Designing a nanobody against a Prevotellaceae acyltransferase

The surface covered by this binder lies in the C-terminal part of an acyltransferase from Prevotellaceae. It is a patch of strands and loops that mixes basic side chains, aromatic and aliphatic groups, and exposed backbone. The binder is a nanobody (VHH) of 120 residues. Nothing here has been assayed: all structures and effects on binding are predicted by a model.

Target sequence: MKNDTARLIIGFNGTIGQSNCQSILSISETGKLIISGLTTLAKGSRLIIDNGNVELGCNFFCNGDCFIRCTSSIKVGDNNMWGWNIMLNTSDGHYTFDSGAERPLEGTIVIGKHVWLTSNIIVAKNTEVASECVVAQGTLVTGKFSEEHCLIGGVPAKIIKRGYSWKA

Starting nanobody: EVQLVESGGGLVQPGGSLRLSCTTSTSSFSLYNMGWYRQAPGKQRELVASISTRGITYYADSMKGRFTISRDNARNTVFLEMNNLTTEDTAVYYCNADRVTPRGGIEDYWGQGTQVTVSS

Modelled complex:
Amino acid sequence: MKNDTARLIIGFNGTIGQSNCQSILSISETGKLIISGLTTLAKGSRLIIDNGNVELGCNFFCNGDCFIRCTSSIKVGDNNMWGWNIMLNTSDGHYTFDSGAERPLEGTIVIGKHVWLTSNIIVAKNTEVASECVVAQGTLVTGKFSEEHCLIGGVPAKIIKRGYSWKA
Amino acid sequence: EVQLVESGGGLVQPGGSLRLSCTTSTSSFSLYNMGWYRQAPGKQRELVASISTRGITYYADSMKGRFTISRDNARNTVFLEMNNLTTEDTAVYYCNADRVTPRGGIEDYWGQGTQVTVSS
Repeated sequence: MKNDTARLIIGFNGTIGQSNCQSILSISETGKLIISGLTTLAKGSRLIIDNGNVELGCNFFCNGDCFIRCTSSIKVGDNNMWGWNIMLNTSDGHYTFDSGAERPLEGTIVIGKHVWLTSNIIVAKNTEVASECVVAQGTLVTGKFSEEHCLIGGVPAKIIKRGYSWKA
Repeated sequence: EVQLVESGGGLVQPGGSLRLSCTTSTSSFSLYNMGWYRQAPGKQRELVASISTRGITYYADSMKGRFTISRDNARNTVFLEMNNLTTEDTAVYYCNADRVTPRGGIEDYWGQGTQVTVSS
């Protein structure tokens, strides 16, 4: 169920131990933020859209110090619960080369419905996390995880458990 | 600490059936995602079946149609019904309980295992 009244709350509340850094909401002329309902990014969070779209589903919650920087596309489904210190970045920032060939600088991020990103998680470009998944503390997510109901963890990430559920 | 106790293993002829049980020591059983794994000699431990806190099940491909996982939260017990057993099913079967804590860490508990031997 989508909320008829969209509401963005950024920079308030949070958890004990988060930084004292100011929260940032920065949307360029070529950027767009699309929200579908109550959307909360707690104290210390930074949402920066240099280009492209950030789409957040209904009942989005991030519990502080989250860093979301978009140069292309970030899509997040309904009922996402993110803990603290979650980093999403769609760009490498600088070009790199593989066997003399220039690698793409930018990529997209897609996160499904009812996903729990716990804490201290980095979500790299060109990443997918399917609906109903849990990403364990300290994970570096670098690829596509299309199977629902999984526990994902590790550096780099892999499926740790299948047939998995969570609730707040 | 959560303790898991498996039972129901034993010797069975090919084509036979067994029901494994795993009872937990915790009153918080309903918060755990449960699973059955097995390990044959010289092989890595592999998932057999799992069942989430909300009843979502998953089966390894070779077990589909033959094995059924279920849970009884009132008795703090998870079950594995194994039918049409073959010698390839001979292994130690382990019960697993797993959850992500509110802090984001993983609680992962294993039983001692129960031997299943399918012998002609």

Numbering runs sequentially along each chain and follows no antibody scheme. At the start, the nanobody's CDR2 lies along target residues Arg162 to Ser165, while CDR3 reaches across target Trp116, Val134, Ala136, Gln137 and Leu151. Polar side chains from the framework and CDR3 meet target Lys161. Each new design is made from the best one so far, called the working design, and is compared with it.

According to the prediction, the S52M variant binds the target worse than the starting design. Ser52, in CDR2, makes a backbone-to-backbone hydrogen bond with target Gly163, rests against Tyr164 and Ser165, and hydrogen-bonds to Ser165. With methionine there, the nanobody cannot be placed reliably. A long nonpolar side chain probably suits this close, polar contact poorly.

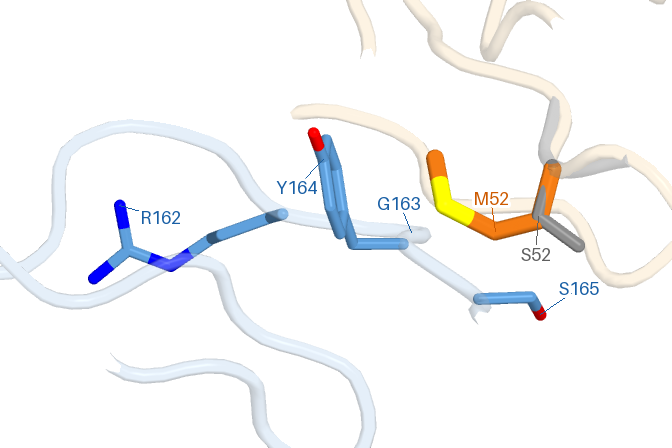
S52M laid onto the earlier design's pose, with the old side chain gray, the new one orange and target Arg162 to Ser165 blue. These views use one predicted model apiece and draw its polar contacts as dashes; a bond that most other predictions lack is treated as absent in the text.

The mutation G104F is predicted to make the nanobody bind far worse. Gly104, in CDR3, pairs its backbone with that of target Gln137, and the phenylalanine variant has no dependable pose. Glycine permits close approaches and backbone angles that other residues do not, so the ring may crowd the target or distort the loop.

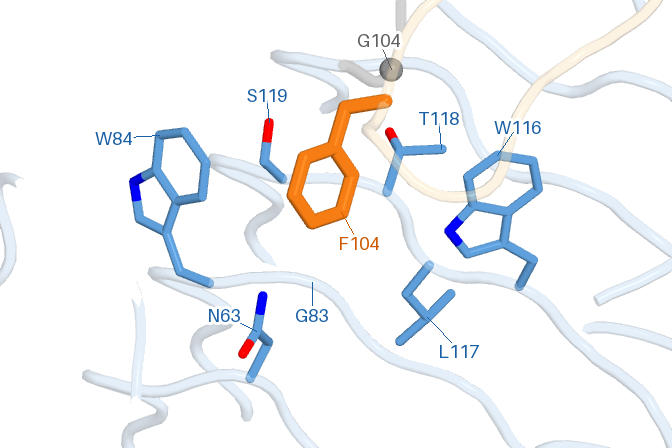
G104F, with target residues including Trp84, Trp116, Thr118 and Ser119.

Swapped into the working design, S52A impairs predicted binding. Alanine is small enough to fit where serine does, yet the pose again becomes uncertain. Bulk alone therefore cannot explain both results at this position. Alanine and methionine both lack the hydroxyl, which suggests that the hydrogen bond to target Ser165 matters.

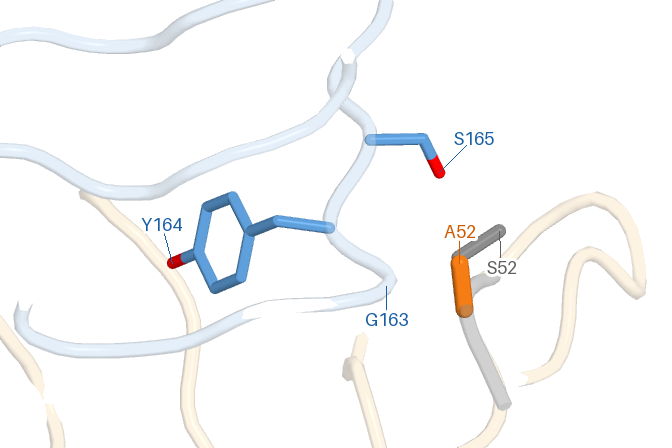
S52A beside target Gly163, Tyr164 and Ser165.

The nanobody carrying Y58F/G105Y outperforms the working design in computed binding. In CDR2, Phe58 lies against target Arg162 as the tyrosine did. In CDR3, Gly105 only grazed target Gln137, whereas Tyr105 packs against it. Either the removed hydroxyl or the added ring could help, and this design cannot separate them. Both mutations are carried forward.

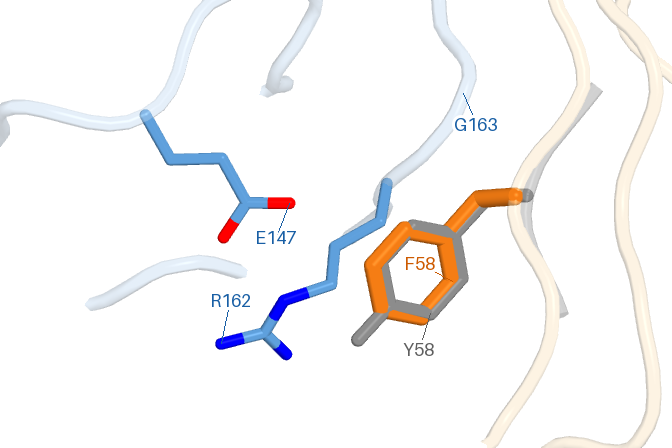
Y58F beside target Glu147, Arg162 and Gly163.

The model has the F58K/P102M variant binding far worse than the working design. Phe58 lay on target Arg162, and Pro102 in CDR3 lightly brushed target Trp116; the variant gives no trustworthy arrangement to compare. Lysine may be repelled by the arginine, and losing proline may loosen the loop, but the blame cannot be divided.

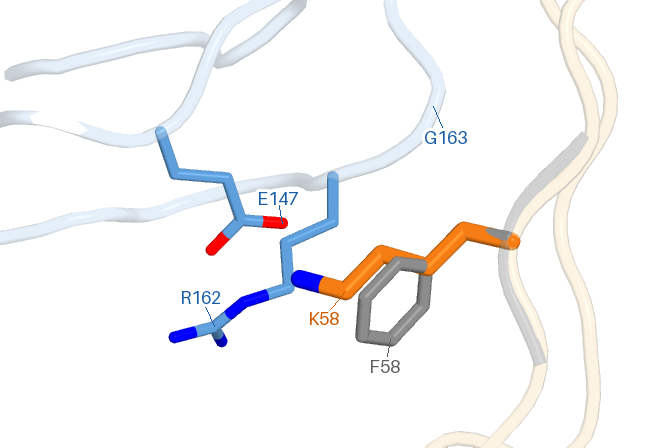
F58K laid onto the earlier design's pose, near target Glu147, Arg162 and Gly163.

The reversal F58Y makes the nanobody bind worse in the prediction. Both rings sit against target Arg162, so the contacts do not explain the difference. The design does isolate position 58, however: with Tyr105 present, phenylalanine is preferred, perhaps because the hydroxyl gives up some water without finding a partner.

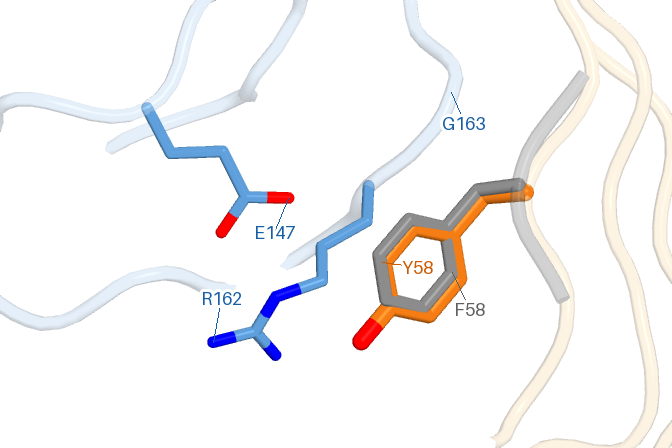
F58Y beside target Glu147, Arg162 and Gly163.

Introduced into the working design, T53S/G104Y severely impairs modelled binding. Thr53 in CDR2 had only a glancing contact with target Ser165, while Gly104 bonded to the backbone of target Gln137. No clear pose emerges for the variant. The tyrosine is the likelier cause, since an aromatic ring at 104 was already damaging on its own.

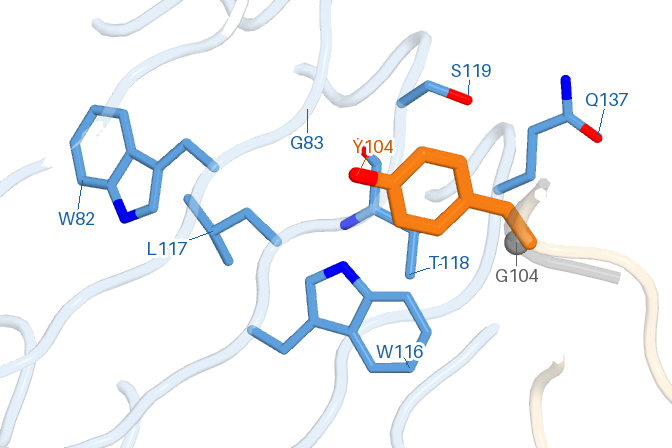
G104Y laid onto the earlier design's pose, with target residues including Trp116, Ser119 and Gln137.

With I106L/D108N, the nanobody falls far short of the working design in predicted binding. Both positions are in CDR3, where Ile106 packed against target Ala136 and Leu151 and Asp108 formed a salt bridge with target Lys161. The variant's placement is uncertain. These mutations look conservative, but leucine moves a branch point and asparagine removes a charge, and either could spoil the fit.

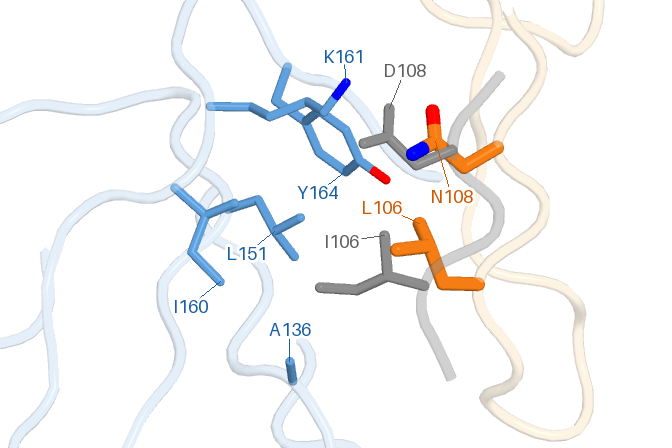
I106L/D108N, with target residues including Ala136, Leu151 and Lys161.

According to the prediction, the T53S/R103S variant binds better than the working design. Ser53, like the threonine, hardly meets target Ser165. Arg103 in CDR3 only skimmed target Ser119 and Gln137, whereas Ser103 makes a backbone hydrogen bond to Ser119. A smaller residue may let the loop settle, and less positive charge may suit this basic patch, although neither mutation is tested alone here. Both join the working design.

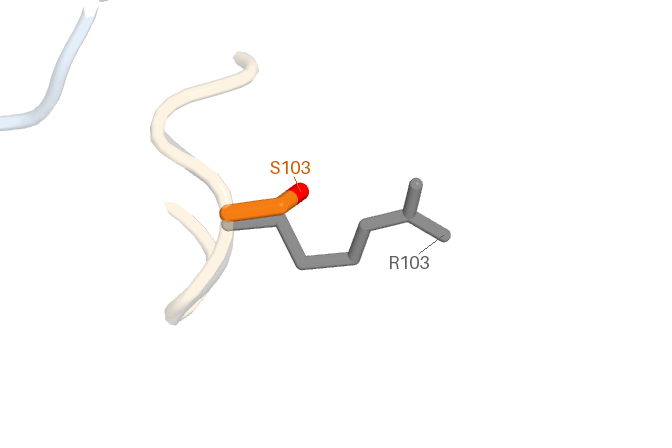
R103S, with no target residue close enough to be drawn.

The mutation R54E is predicted to make the nanobody bind better. In CDR2, Glu54 rests against target Ser165 just as the arginine did, and elsewhere the backbone bond between binder Gly104 and target Gln137 disappears. These contacts do not account for the gain. A plausible reason is longer-range electrostatics, since target Lys167 is nearby and should favor an acidic neighbor. Glu54 is kept.

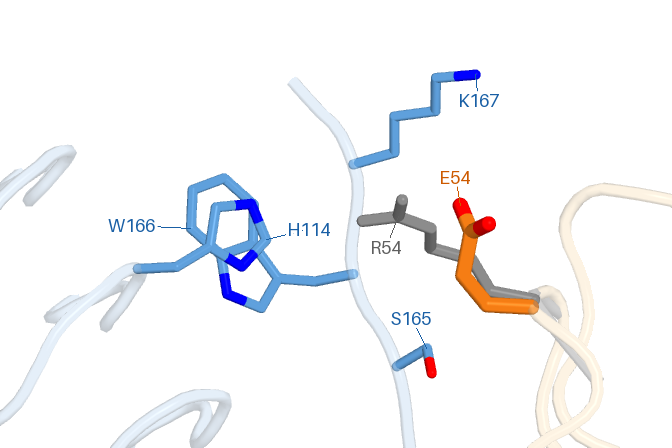
R54E, with target His114, Ser165, Trp166 and Lys167.

Swapped into the working design, V100Y/T101A greatly weakens computed binding. Val100 in CDR3 nestled among target Trp116, Val134 and Tyr164, with its backbone hydrogen-bonded to Tyr164, while binder Thr101 scarcely reached Trp116. The model finds no convincing pose for the variant. Tyrosine may be too large for the space that valine fills, though a cost from T101A cannot be excluded.

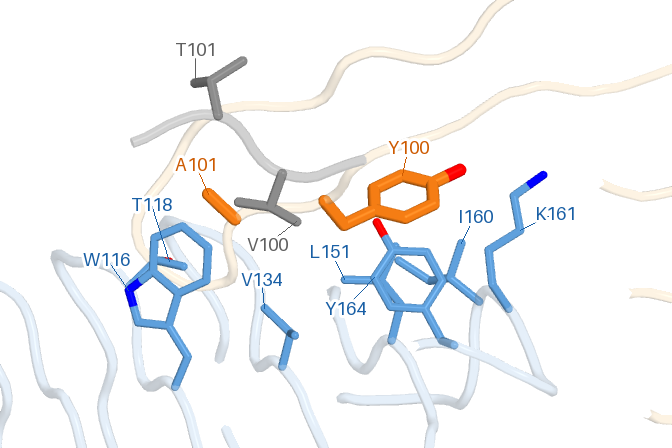
V100Y/T101A laid onto the earlier design's pose, with target residues including Trp116, Val134 and Tyr164.

The nanobody carrying I106Y underperforms the working design by a wide margin in predicted binding. Isoleucine's packing on target Ala136 and Leu151 gives way to an unresolved pose. This time position 106 is changed alone, and the result suggests that the spot suits a compact aliphatic side chain much better than a large ring with a polar tip.

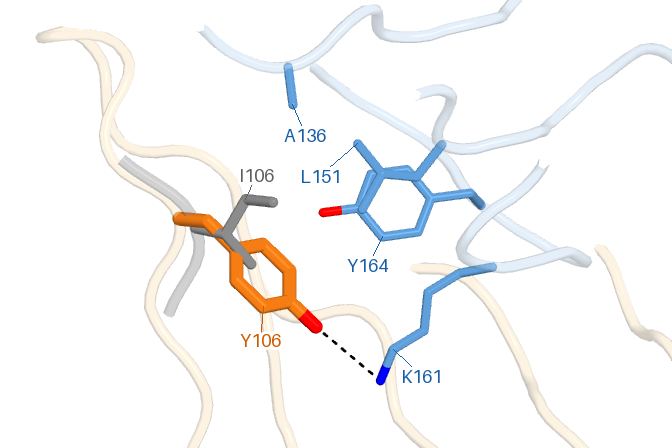
I106Y, with target Ala136, Leu151, Lys161 and Tyr164.

By the model's estimate, the N33S/F58Y variant binds far worse than the working design. Asn33 in CDR1 lay against target Tyr164 and hydrogen-bonded to the backbone of Ser165. Ser33 keeps the Tyr164 contact but gives up Ser165, instead touching and bonding to target Lys161. Tyr58 stays on target Arg162.

The effects spread. Binder Tyr37 loses its bond to Lys161, and binder Asp98 loses both its bond to Tyr164 and its packing there. Binder Ile56, Val100 and Ser103 gain contacts with target Gly163, Leu151 and Ser119, respectively, without making up the deficit. F58Y alone was milder in an earlier design, which casts suspicion on N33S.

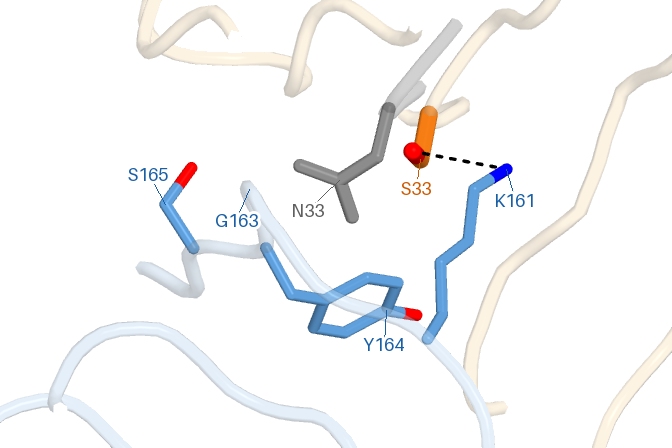
N33S from the N33S/F58Y design, with target Lys161, Gly163, Tyr164 and Ser165.

The reversal S53T leaves predicted binding about the same. Either residue makes only marginal contact with target Ser165, so the methyl group seems unimportant. This points to R103S as the probable source of the gain from T53S/R103S. The working design retains Ser53.

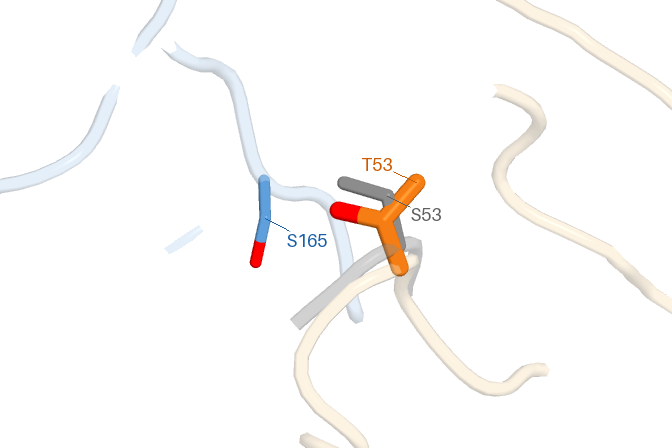
S53T beside target Ser165.

Placed in the working design, N96P/P102A impairs modelled binding. Asn96 in CDR3 hydrogen-bonded to target Lys161, whereas Pro96 has no persistent contact with the target. Ala102 brushes target Trp116, as the proline did, and also Trp84. Binder Asp108 loses its salt bridge to Lys161, while binder Ser103 and Gly104 gain backbone bonds to target Ser119 and Gln137. The thinner network around the lysine is a reasonable explanation, but the two mutations are not separated.

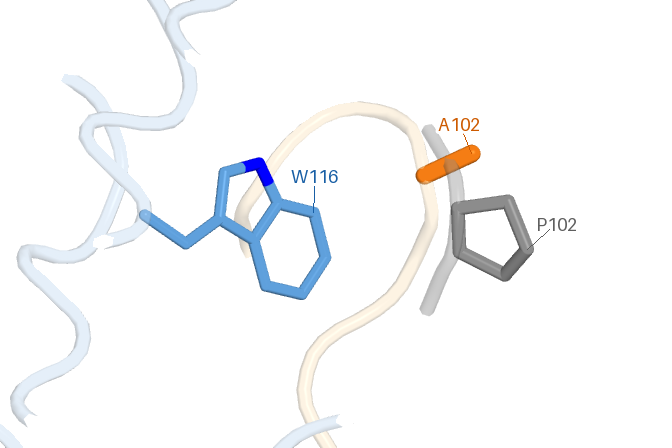
P102A beside target Trp116.

Carrying N33S alone, the nanobody falls far below the working design in predicted binding. Ser33 still lies on target Tyr164 but makes no bond to the Ser165 backbone. Binder Asp98 again lets go of Tyr164, and binder Asp108 loses its salt bridge with target Lys161. New packing of Val100 on target Leu151, and new hydrogen bonds from Gly104 and Tyr105 to target Gln137, do not compensate. Both Ser33 designs suggest that the longer asparagine reaches the target backbone and helps hold neighboring contacts in place.

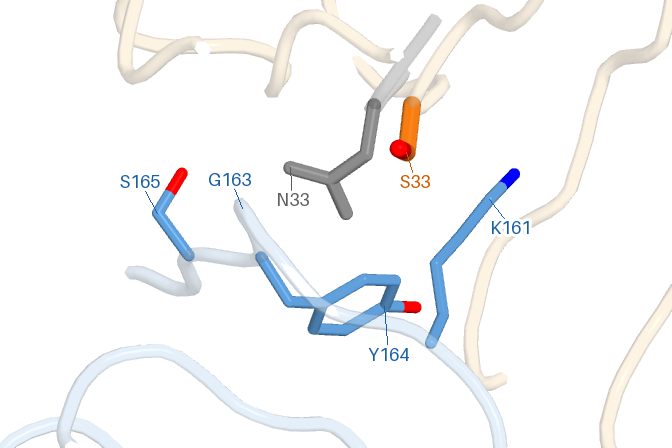
N33S, with target Lys161, Gly163, Tyr164 and Ser165.

The best design overall carries T53S/R54E/Y58F/R103S/G105Y. It is predicted to bind far better than the starting nanobody, and its interface is modelled with confidence.

Final nanobody: EVQLVESGGGLVQPGGSLRLSCTTSTSSFSLYNMGWYRQAPGKQRELVASISSEGITFYADSMKGRFTISRDNARNTVFLEMNNLTTEDTAVYYCNADRVTPSGYIEDYWGQGTQVTVSS

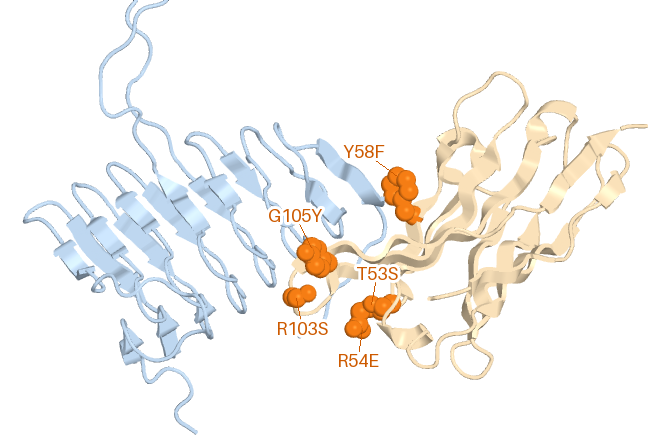
The whole final complex, with the target pale blue, the binder pale orange and the side chains that differ from the start as orange spheres.

The predictions favor a binder that holds the target's stretch from Lys161 to Ser165 with well-placed polar groups. Binder Tyr37 and Asn96 hydrogen-bond to Lys161, and Asp98 and Asp108 form salt bridges with it, Asp98 also bonding to Tyr164. Binder Ser50, Ser52 and Asn33 engage the backbone of the same stretch, and single mutations support keeping serine at 52 and asparagine at 33. For packing, the predictions favor phenylalanine at 58 against target Arg162 and compact, branched side chains at 100 and 106 against the hydrophobic patch.

At the edges, they favor glutamate over arginine at binder position 54 and probably serine over arginine at 103, while 53 accepts serine or threonine. Tyr105 is retained, but its own contribution is untested and it makes no steady contact in the final complex. The changes to avoid are aromatic rings at 104 and 106, and probably at 100, a return to tyrosine at 58, and mutations that strip polar partners from target Lys161, Tyr164 or Ser165.